Working through edits to an antibody Fv against an acyl carrier protein

The target is an acyl carrier protein from Pseudomonadota, a small, mostly helical protein that carries acyl chains during lipid synthesis; the chain used here may be one domain of something larger.

Target sequence: MEKHQIFSIVTENIKTVLPFLKDHKFNDSDRLVDLGANSVDRVEIVAMTLEDIALHLPLLETSSANNLGELVDFLHAKI

The binder is an antibody Fv, with a heavy chain variable domain (HC) and a light chain variable domain (LC).

Starting binder: VH: EVQLLESGGGLVQPGGSLRLSCAASGFIERIPMLNWVRQAPGKGLEWVSSILAAIGLTYYADSVKGRFTISRDNSKNTLYLQMNSLRAEDTAVYYCAGLDSIVEKDVWGQGTTVTVSS VL: DIQMTQSPSSLSASVGDRVTITCRSSQRISKRLNWYQQKPGKAPKLLIFVASILESGVPSRFRGSGSETDFTLTISGLQPEDSATYYCQQDFDVPFTFGGGTKVEIK

Computed backbone of the complex, before any changes:
């Protein structure tokens, strides 16, 4: 699975959890906190993404990622 | 912990303009989504506008769209609401509010009163 | 727009009573539902977010439940200081609409 496919999965899950972002053009530098996500939203988005890419790891391991690009890089490295 | 304080309310005639300010006691960038919520006398709460300042998205209630402009100045730790073409139905207490993303706690100011009357 | 229908519009109850307030959305909003308490002359205070999570410092007698379209706020063991107006609000999609409010009075 390529990085751009993971990025698409992440951004679709963001729009599912936070529909007010449906018209936002996402990029690697976006941070979930800057998109209006609280800690519950972040957990939900990451959990949905892990399920979608069939990756089993503790959610806390993703907490070091500071933006969408870092999150995608981390997830891609773990597949 | 951020505290919010609104100011700039007052008496204004219909068709007039007013700018509300919401000053933060800490770094306002800790609150990535800032909101204006109003309450007409004896009425319920009505969401007015929101800003995600870092990514440049703004949102408005249909009742104020085209007349009100939300903006944020991080260097001044201040949220603004520019209100133009004011109407009697804009008479309300205006609150600013948001989630402090560091302590994950909802923060509200005490409100500022806008009265639109001839 | 997502309409939030809150009921009852007012109620009167005694100290120690269990009070239930309901909020219904016109479409599915997952669990993105907040409950606010407002006392006269004061700003609203968040009690519950994500339908069921208590805000820091809120007494455990407050409980939120529900998902999608039907939500409840329950106060178990009503106290004199709980005399206030309660609002639900969805923050799922803009406009972030509020319910009409429920005024709770102590007999």
């Amino acid at each position: 699975m390529e990085k751009h496919q993971i990025f698409s999965i992440v951004t679709e899950n963001i729009k599912t959890v936070l529909p007010f972002l449906k018209d936002h053009k996402f990029n690697d530098s976006d941070r979930l906190v800057d998109l209006g996500a609280n800690s519950v939203d972040r957990v939900e988005i990451v959990a949905m993404t892990l399920e979608d890419i069939a990756l089993h790891l503790p959610l806390l391991e993703t907490s070091s990622a500071n933006n969408l690009g870092e999150l995608v890089d981390f997830l891609h490295a773990k597949i | 912990e951020v505290q919010l304080l609104e100011s700039g309310g007052g008496l204004v005639q219909p068709g007039g303009s007013l700018r509300l300010s919401c000053a933060a006691s800490g770094f306002i960038e800790r609150i990535p989504m800032l909101n204006w919520v109003r309450q007409a006398p004896g009425k319920g709460l009505e969401w007015v506008s929101s800003i995600l300042a870092a990514i440049g998205l703004t949102y408005y209630a249909d009742s104020v769209k085209g007349r009100f402009t939300i903006s944020r100045d991080n260097s001044k730790n201040t949220l603004y609401l520019q209100m133009n073409s004011l109407r009697a139905e804009d008479t309300a207490v205006y609150y600013c509010a948001g989630l402090d993303s560091i302590v994950e706690k909802d923060v509200w100011g005490q409100g500022t009163t806008v009265t639109v009357s001839s | 727009d997502i309409q939030m229908t809150q009921s009852p519009s007012s109620l009167s109850a005694s100290v120690g009573d269990r009070v239930t307030i309901t909020c219904r959305s016109s479409q599915r909003i997952s669990k993105r539902l907040n409950w606010y308490q407002q006392k006269p002359g004061k700003a609203p205070k968040l009690l519950i977010f994500v339908a069921s999570i208590l805000e820091s410092g809120v007494p455990s007698r407050f409980r939120g439940s529900g998902s999608e379209t039907d939500f409840t706020l329950t106060i178990s063991g009503l106290q004199p200081e709980d005399s206030a107006t309660y609002y639900c609000q969805q923050d799922f999609d803009v406009p972030f609409t509020f319910g009409g409010g429920t005024k709770v009075e102590i007999k």

Residues are numbered sequentially along each chain as shown, so the numbers won't match the usual antibody schemes. Every structure and every outcome below is computed, not measured: a candidate is ranked by how favorably a structure prediction model judges its interface. Nobody knows yet whether any of these designs binds.

The site has a greasy middle and a charged rim. On the target, Phe20 and Pro19 sit in a loop after the helix that holds Thr16 and Val17. Val33, Asp34 and Leu35 are in a short helical stretch, and Ser39, Val40, Asp41 and Arg42 begin the next helix. In the starting model, HC Met33 and HC Tyr59 pack on Phe20, and the tyrosine side chain also hydrogen-bonds to that residue's backbone. HC Leu52 and Ile55 pack on Leu35, and HC Pro32 on Val33. From the light chain, Phe96 covers Phe20, Phe92 covers Pro19, Val50 touches Val40, Arg32 forms a salt bridge with Asp41, and Asp93 forms one with Lys22.

Each candidate below is made from the reference, meaning the best design so far. A candidate that is superior becomes the new reference; otherwise the reference stays.

The first candidate carries the edit HC Met33Leu, in CDR-H1. By the score it is level with the reference, which stays. The methionine packs on target Phe20, while the leucine packs on target Val40 instead. Both side chains are hydrophobic and of similar bulk, so trading one greasy partner for another plausibly costs little and gains little.

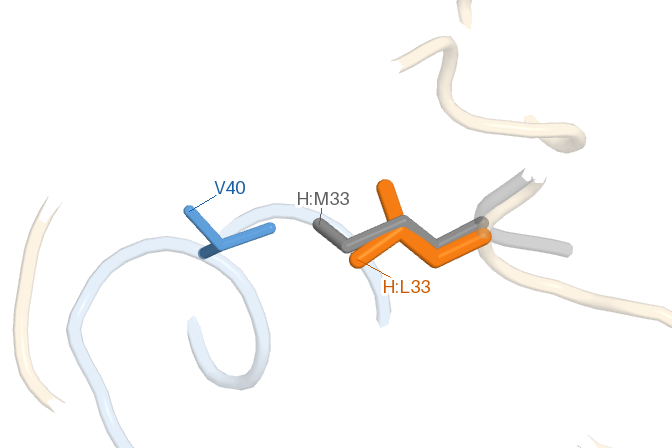
HC Met33Leu, with the old side chain in gray, the new one in orange and target Val40 in blue; the old binder is laid onto the new pose. Throughout, dashed lines are the polar contacts of just the one model drawn; the text counts only contacts that most of the models share.

The next candidate has HC Met33Phe, at the same position. It is superior by the score and becomes the reference. Phenylalanine keeps the packing on target Phe20 that methionine has. The binder also shifts a little on the target, and HC Glu104, in CDR-H3, gains a hydrogen bond to the backbone of Ser39. An aromatic ring facing another aromatic ring probably suits this spot, though the new bond from Glu104 may contribute as well.

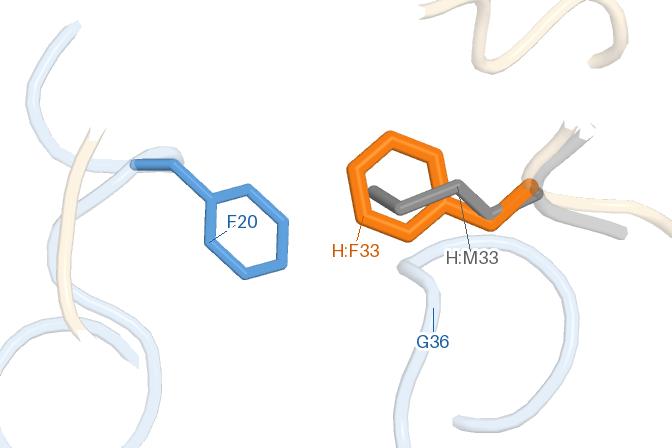
HC Met33Phe, drawn with target residues Phe20 and Gly36.

Two edits come together in the following candidate: HC Tyr59Glu in CDR-H2 and LC Phe92Trp in CDR-L3. The pair is inferior by the score, and the reference stays. Tyr59 packs on target Phe20 and hydrogen-bonds to its backbone; Glu59 holds no lasting contact with the target. Phe92 packs on Pro19, whereas Trp92 lies against Val33 and Asn38 in a different overall pose. A charged glutamate is a poor stand-in for an aromatic ring beside Phe20, but this candidate alone can't say which edit does the harm.

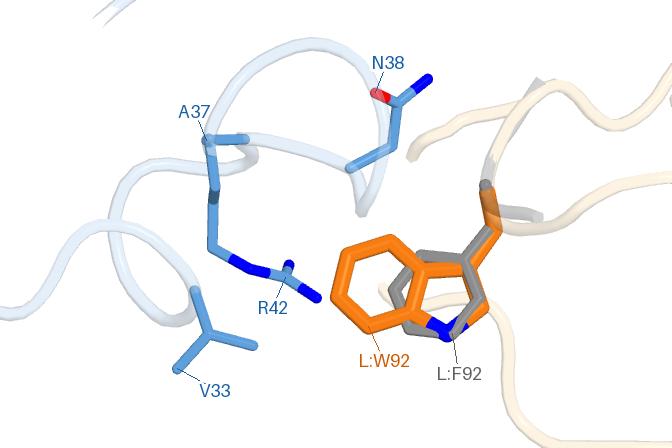
LC Phe92Trp from the paired candidate, with target residues Val33, Ala37, Asn38 and Arg42 and the old binder laid onto the new pose.

HC Tyr59Ile is tried next by itself. This candidate is also inferior by the score, so nothing changes in the reference. Isoleucine is hydrophobic, yet it gives up both the packing on target Phe20 and the hydrogen bond to its backbone, keeping only a marginal touch on Val40. The pose shifts, and two neighbors lose their partners: HC Pro32 leaves Val33, and HC Glu104 drops its hydrogen bonds to Ser39. Isoleucine can't make a side-chain hydrogen bond, so grease alone seems not to replace tyrosine.

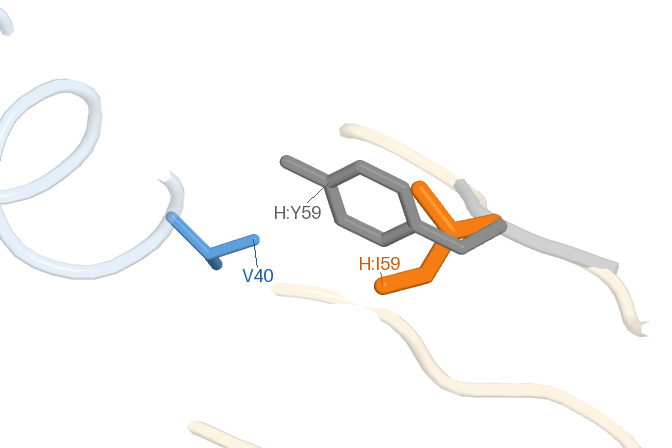
HC Tyr59Ile, shown with target Val40 and the old binder laid onto the new pose.

Now the light chain again, with LC Phe96Tyr in CDR-L3. By the score the candidate is inferior, and the reference is kept. Phe96 packs on target Phe20; Tyr96 has only slight contact with it. The pose moves, and the salt bridge between LC Asp93 and target Lys22 disappears. The edit adds just one hydroxyl group, which suggests that a polar group is unwelcome in this greasy contact.

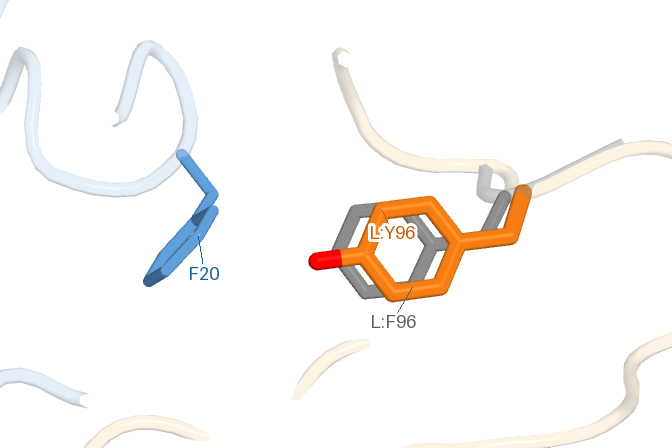
LC Phe96Tyr beside target Phe20.

LC Val50Leu, in CDR-L2, is the next edit. The score puts this candidate ahead as superior, and it becomes the reference. Valine and leucine both pack on target Val40, so the listed contact is the same before and after. Leucine is a little larger and may fill the space better, but the contacts don't demonstrate it.

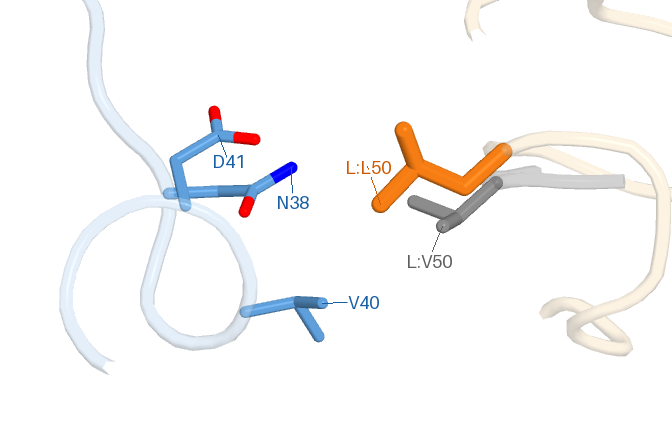
LC Val50Leu, with target residues Asn38, Val40 and Asp41.

The same position then takes a bigger side chain, LC Leu50Tyr. The result is a tie by the score, and the reference remains. Tyr50 still packs on target Val40 and adds a hydrogen bond to Glu44, while LC Asp93 gains one to the backbone of Phe20. Against that, LC Ile53 loses its packing on Val40. The gains and the loss may roughly cancel; at any rate, extra hydrogen bonds don't guarantee a better prediction.

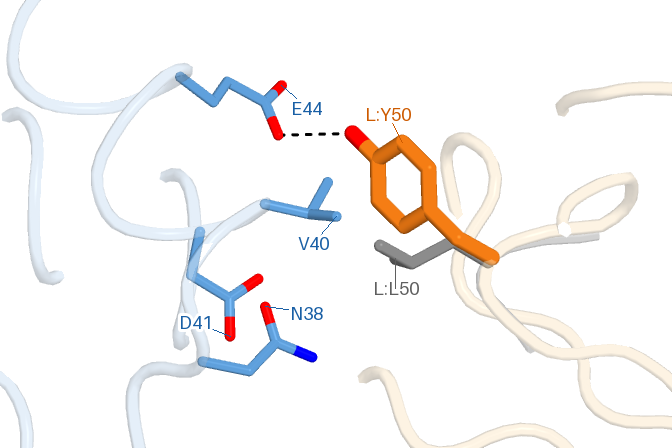
LC Leu50Tyr among target residues Asn38, Val40, Asp41 and Glu44.

HC Leu52Gln, in CDR-H2, puts a polar side chain where a greasy one sits. This candidate is far inferior by the score, and the reference stays. Leu52 packs on target Phe20 and Leu35, two hydrophobic residues near the center of the site. With Gln52 the model can't settle on a trustworthy placement of the binder, so there are no new contacts worth reading. Glutamine is polar, and that is the likely mismatch with this greasy pair.

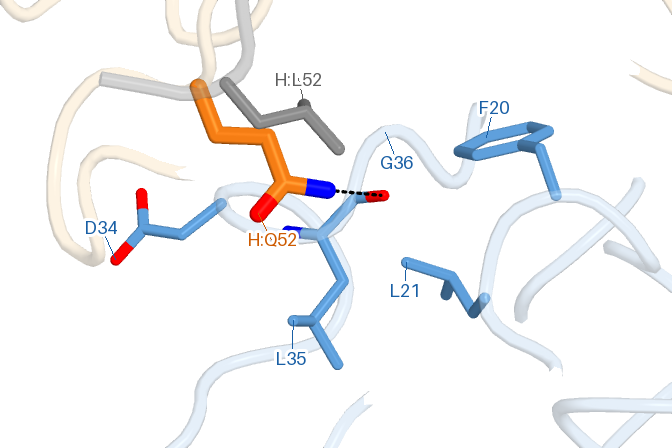
HC Leu52Gln, drawn with target residues Phe20, Leu21, Asp34, Leu35 and Gly36.

LC Phe92Trp returns here without a partner. Alone it is still inferior by the score, and the reference is unchanged. As in the earlier pair, the tryptophan leaves target Pro19 for Val33 and Asn38, and the binder adopts a different pose. So this edit is unfavorable in its own right, though that doesn't clear Tyr59Glu. Tryptophan is larger than phenylalanine, and its bulk may be what the original arrangement can't accept.

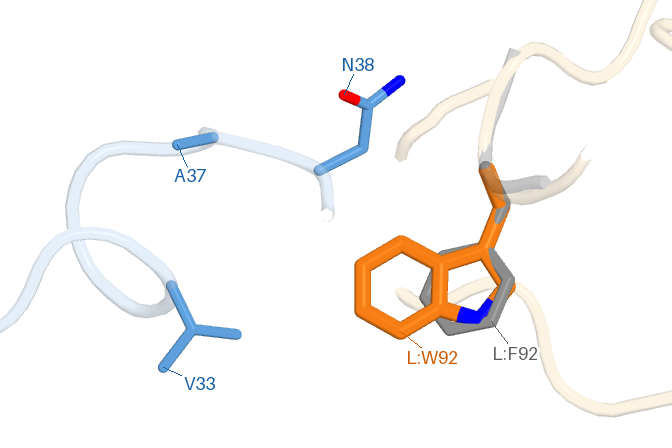
LC Phe92Trp as a single edit, with target residues Val33, Ala37 and Asn38 and the old binder laid onto the new pose.

LC Arg32Lys, in CDR-L1, swaps one positive side chain for another. The candidate is superior by the score and is the new reference. Arg32 forms a salt bridge with target Asp41; Lys32 keeps it and adds a hydrogen bond to the backbone of Val17. Elsewhere LC Asp93 gains a hydrogen bond to the backbone of Phe20 but loses its salt bridge with Lys22. LC Val94 begins to pack on Phe20, while LC Ile53 leaves Val40 and HC Glu104 loses its packing on Ser39, though not its hydrogen bonds. Keeping the positive charge opposite Asp41 is probably essential to the result, but with so many changes the gain has no single clear source.

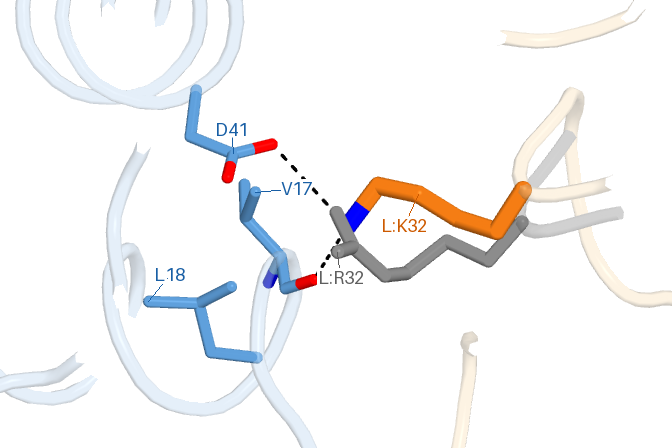
LC Arg32Lys, with target residues Val17, Leu18 and Asp41.

In CDR-H3, HC Glu104Asp keeps the negative charge on a shorter side chain. By the score it matches the reference, which is retained. Glu104 hydrogen-bonds to both the backbone and the side chain of target Ser39; Asp104 manages only a faint contact there. The shorter reach explains the lost bonds, and the tie suggests that the prediction doesn't lean heavily on them.

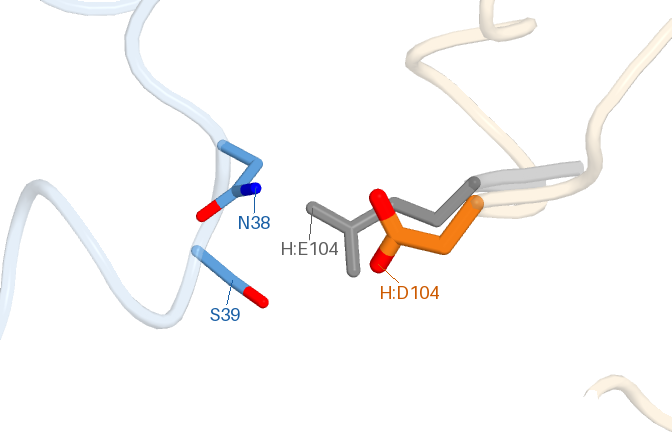
HC Glu104Asp near target residues Asn38 and Ser39.

HC Tyr59Ser brings a small polar side chain to CDR-H2. This candidate is inferior by the score and is not carried forward. Tyr59 packs on target Phe20 and hydrogen-bonds to its backbone, and Ser59 does neither. HC Leu52 also loses its packing on Phe20, and HC Leu57 its packing on His24. Serine has a hydroxyl but no ring, so it probably leaves too little surface against Phe20.

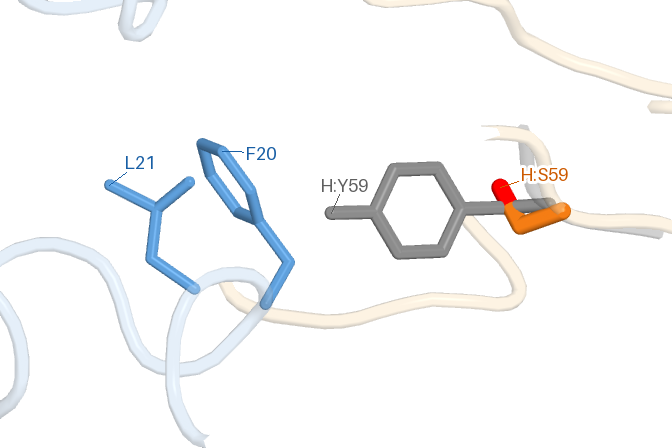
HC Tyr59Ser, shown with target residues Phe20 and Leu21.

HC Tyr59Ile, seen earlier, is now tested on the updated reference. Here it is far inferior by the score, a larger drop than before, and the reference stays. Isoleucine again loses Phe20 and grazes Val40. The pose shifts, HC Leu52 and Leu57 lose Phe20 and His24 respectively, and HC Glu104 loses its hydrogen bond to the backbone of Ser39. Two different backgrounds thus agree that an aliphatic side chain is a weak substitute for this tyrosine.

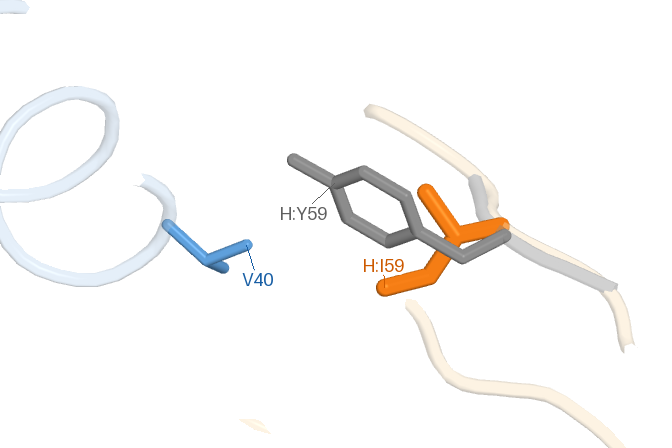
HC Tyr59Ile on the updated reference, with target Val40 and the old binder laid onto the new pose.

HC Pro32Lys, in CDR-H1, offers a positive charge to an area that includes Asp34. The candidate is inferior by the score, and the reference holds. Lys32 still packs on target Val33, as Pro32 does, and it gains a salt bridge with target Asp34. It also comes close to target Arg31, which carries the same charge. That repulsion may offset the new salt bridge, although the contacts don't prove it.

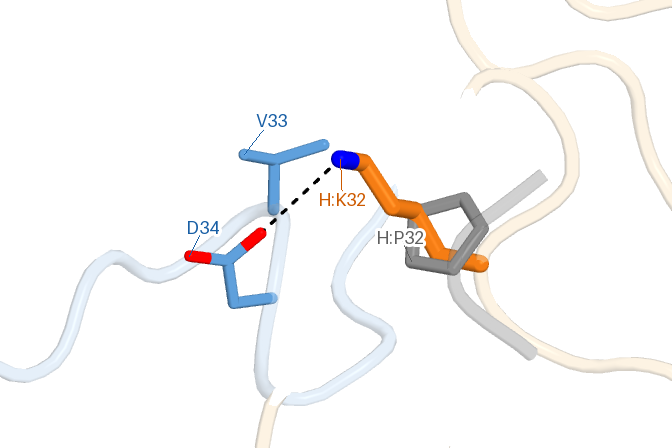
HC Pro32Lys, with target residues Val33 and Asp34.

LC Phe96Tyr also gets a second test on the updated reference. The outcome is inferior by the score once more, so the edit is dropped. Phe96 packs on target Phe20, and Tyr96 mostly loses that contact. No other contact is listed as lost this time, which strengthens the inference that the added polar hydroxyl itself fits poorly here.

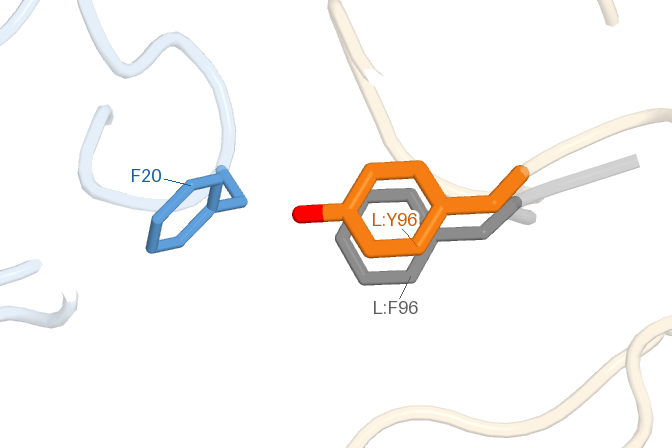
LC Phe96Tyr on the updated reference, beside target Phe20.

HC Phe33Pro replaces the CDR-H1 aromatic with a small, rigid side chain. It is far inferior by the score, and the reference stays put. Phe33 packs on target Phe20; Pro33 has no stable target contact, and neighboring HC Pro32 loses Val33 too. Proline has no aromatic ring and much less bulk, so the surface facing Phe20 is likely left uncovered.

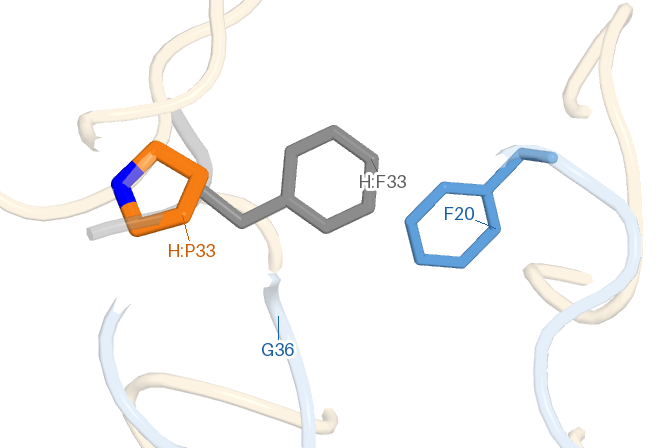
HC Phe33Pro, drawn with target residues Phe20 and Gly36.

LC Asp93Gly strips the side chain from a CDR-L3 position. The candidate and the reference are equal by the score, so the reference is kept. Asp93 packs on target Pro19 and hydrogen-bonds to the backbone of Phe20, and Gly93 does neither. LC Val94 also loses Phe20, but HC Leu99 picks up Asn38 and LC Ile53 picks up Val40. Those new contacts may compensate for the lost ones.

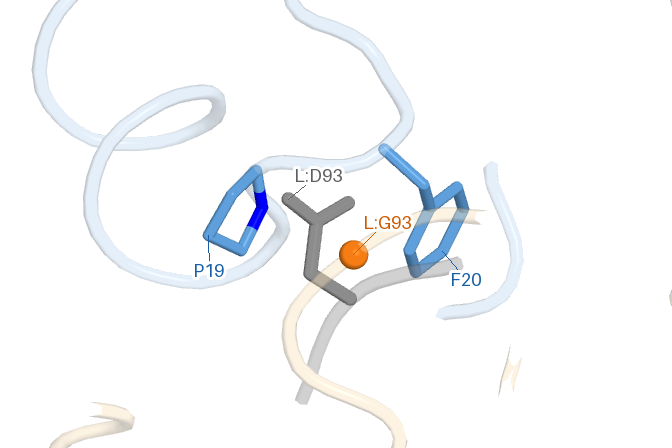
LC Asp93Gly near target residues Pro19 and Phe20.

This candidate pairs HC Glu29Ser, in CDR-H1, with LC Leu50Val, in CDR-L2. Together they are superior by the score, and the pair becomes the reference. Neither Glu29 nor Ser29 has a lasting target contact, and Val50 packs on target Val40 just as Leu50 does. The new feature is a salt bridge between HC Glu104 and target Arg42. The edits are never separated, so neither can be credited, and the contacts don't show how they lead to that salt bridge. Valine is also the original residue at LC 50, where leucine is favored earlier, so the preference there may depend on the surrounding sequence.

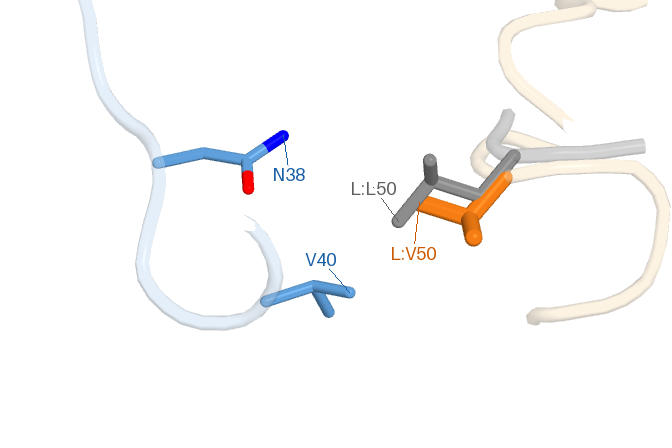
LC Leu50Val from the paired candidate, with target residues Asn38 and Val40.

That last pair completes the overall best design, which is far superior to the starting binder by the score. With LC 50 back to valine, it differs from the start by three edits: HC Glu29Ser, HC Met33Phe and LC Arg32Lys.

Final binder: VH: EVQLLESGGGLVQPGGSLRLSCAASGFISRIPFLNWVRQAPGKGLEWVSSILAAIGLTYYADSVKGRFTISRDNSKNTLYLQMNSLRAEDTAVYYCAGLDSIVEKDVWGQGTTVTVSS VL: DIQMTQSPSSLSASVGDRVTITCRSSQRISKKLNWYQQKPGKAPKLLIFVASILESGVPSRFRGSGSETDFTLTISGLQPEDSATYYCQQDFDVPFTFGGGTKVEIK

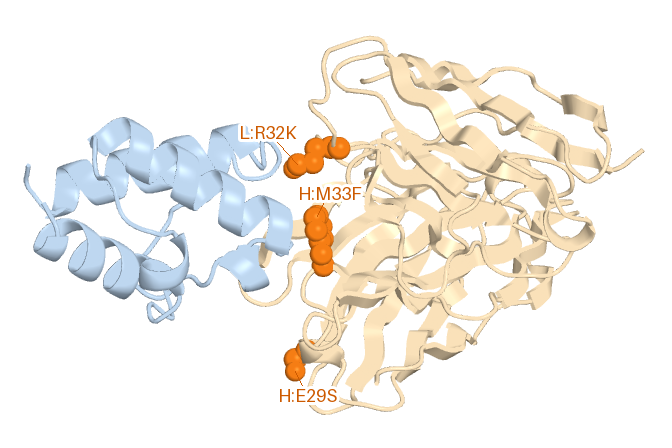
The whole final complex, with the target in pale blue, the binder in pale orange and the side chains that differ from the start as orange spheres.

What does this target want from a binder, as far as the predictions go? Above all, they favor a hydrophobic, largely aromatic cover over target Phe20. HC 33 is best as phenylalanine; methionine and leucine score alike below it, and proline fails badly. HC 59 should stay tyrosine, which both packs on Phe20 and hydrogen-bonds to its backbone. Isoleucine and serine are each unfavorable there, and glutamate looks poor too, though it is only tried alongside another unfavorable edit. LC 96 should stay phenylalanine, since tyrosine loses out twice. HC 52 needs a greasy side chain such as leucine against Phe20 and Leu35, and glutamine is the thing to avoid.

Around that center, LC 92 prefers phenylalanine on Pro19 to the bulkier tryptophan. HC 32 does better as proline on Val33 than as lysine, even though lysine finds a salt bridge. LC 32 should carry a positive charge opposite Asp41, with lysine predicted to do better than arginine.

Other positions are more forgiving. LC 50 accepts valine, leucine or tyrosine against Val40, with no settled order among them. LC 93 tolerates losing its side chain. HC 104 tolerates aspartate in place of glutamate, but that is tested before the salt bridge with Arg42 appears, so glutamate is the more cautious choice in the final design. Serine at HC 29 comes only with a second edit, so its own value remains open.

The broader lesson is to protect the greasy contacts around Phe20 first, then match charges at the rim, and not to assume that one more hydrogen bond or salt bridge will improve the prediction.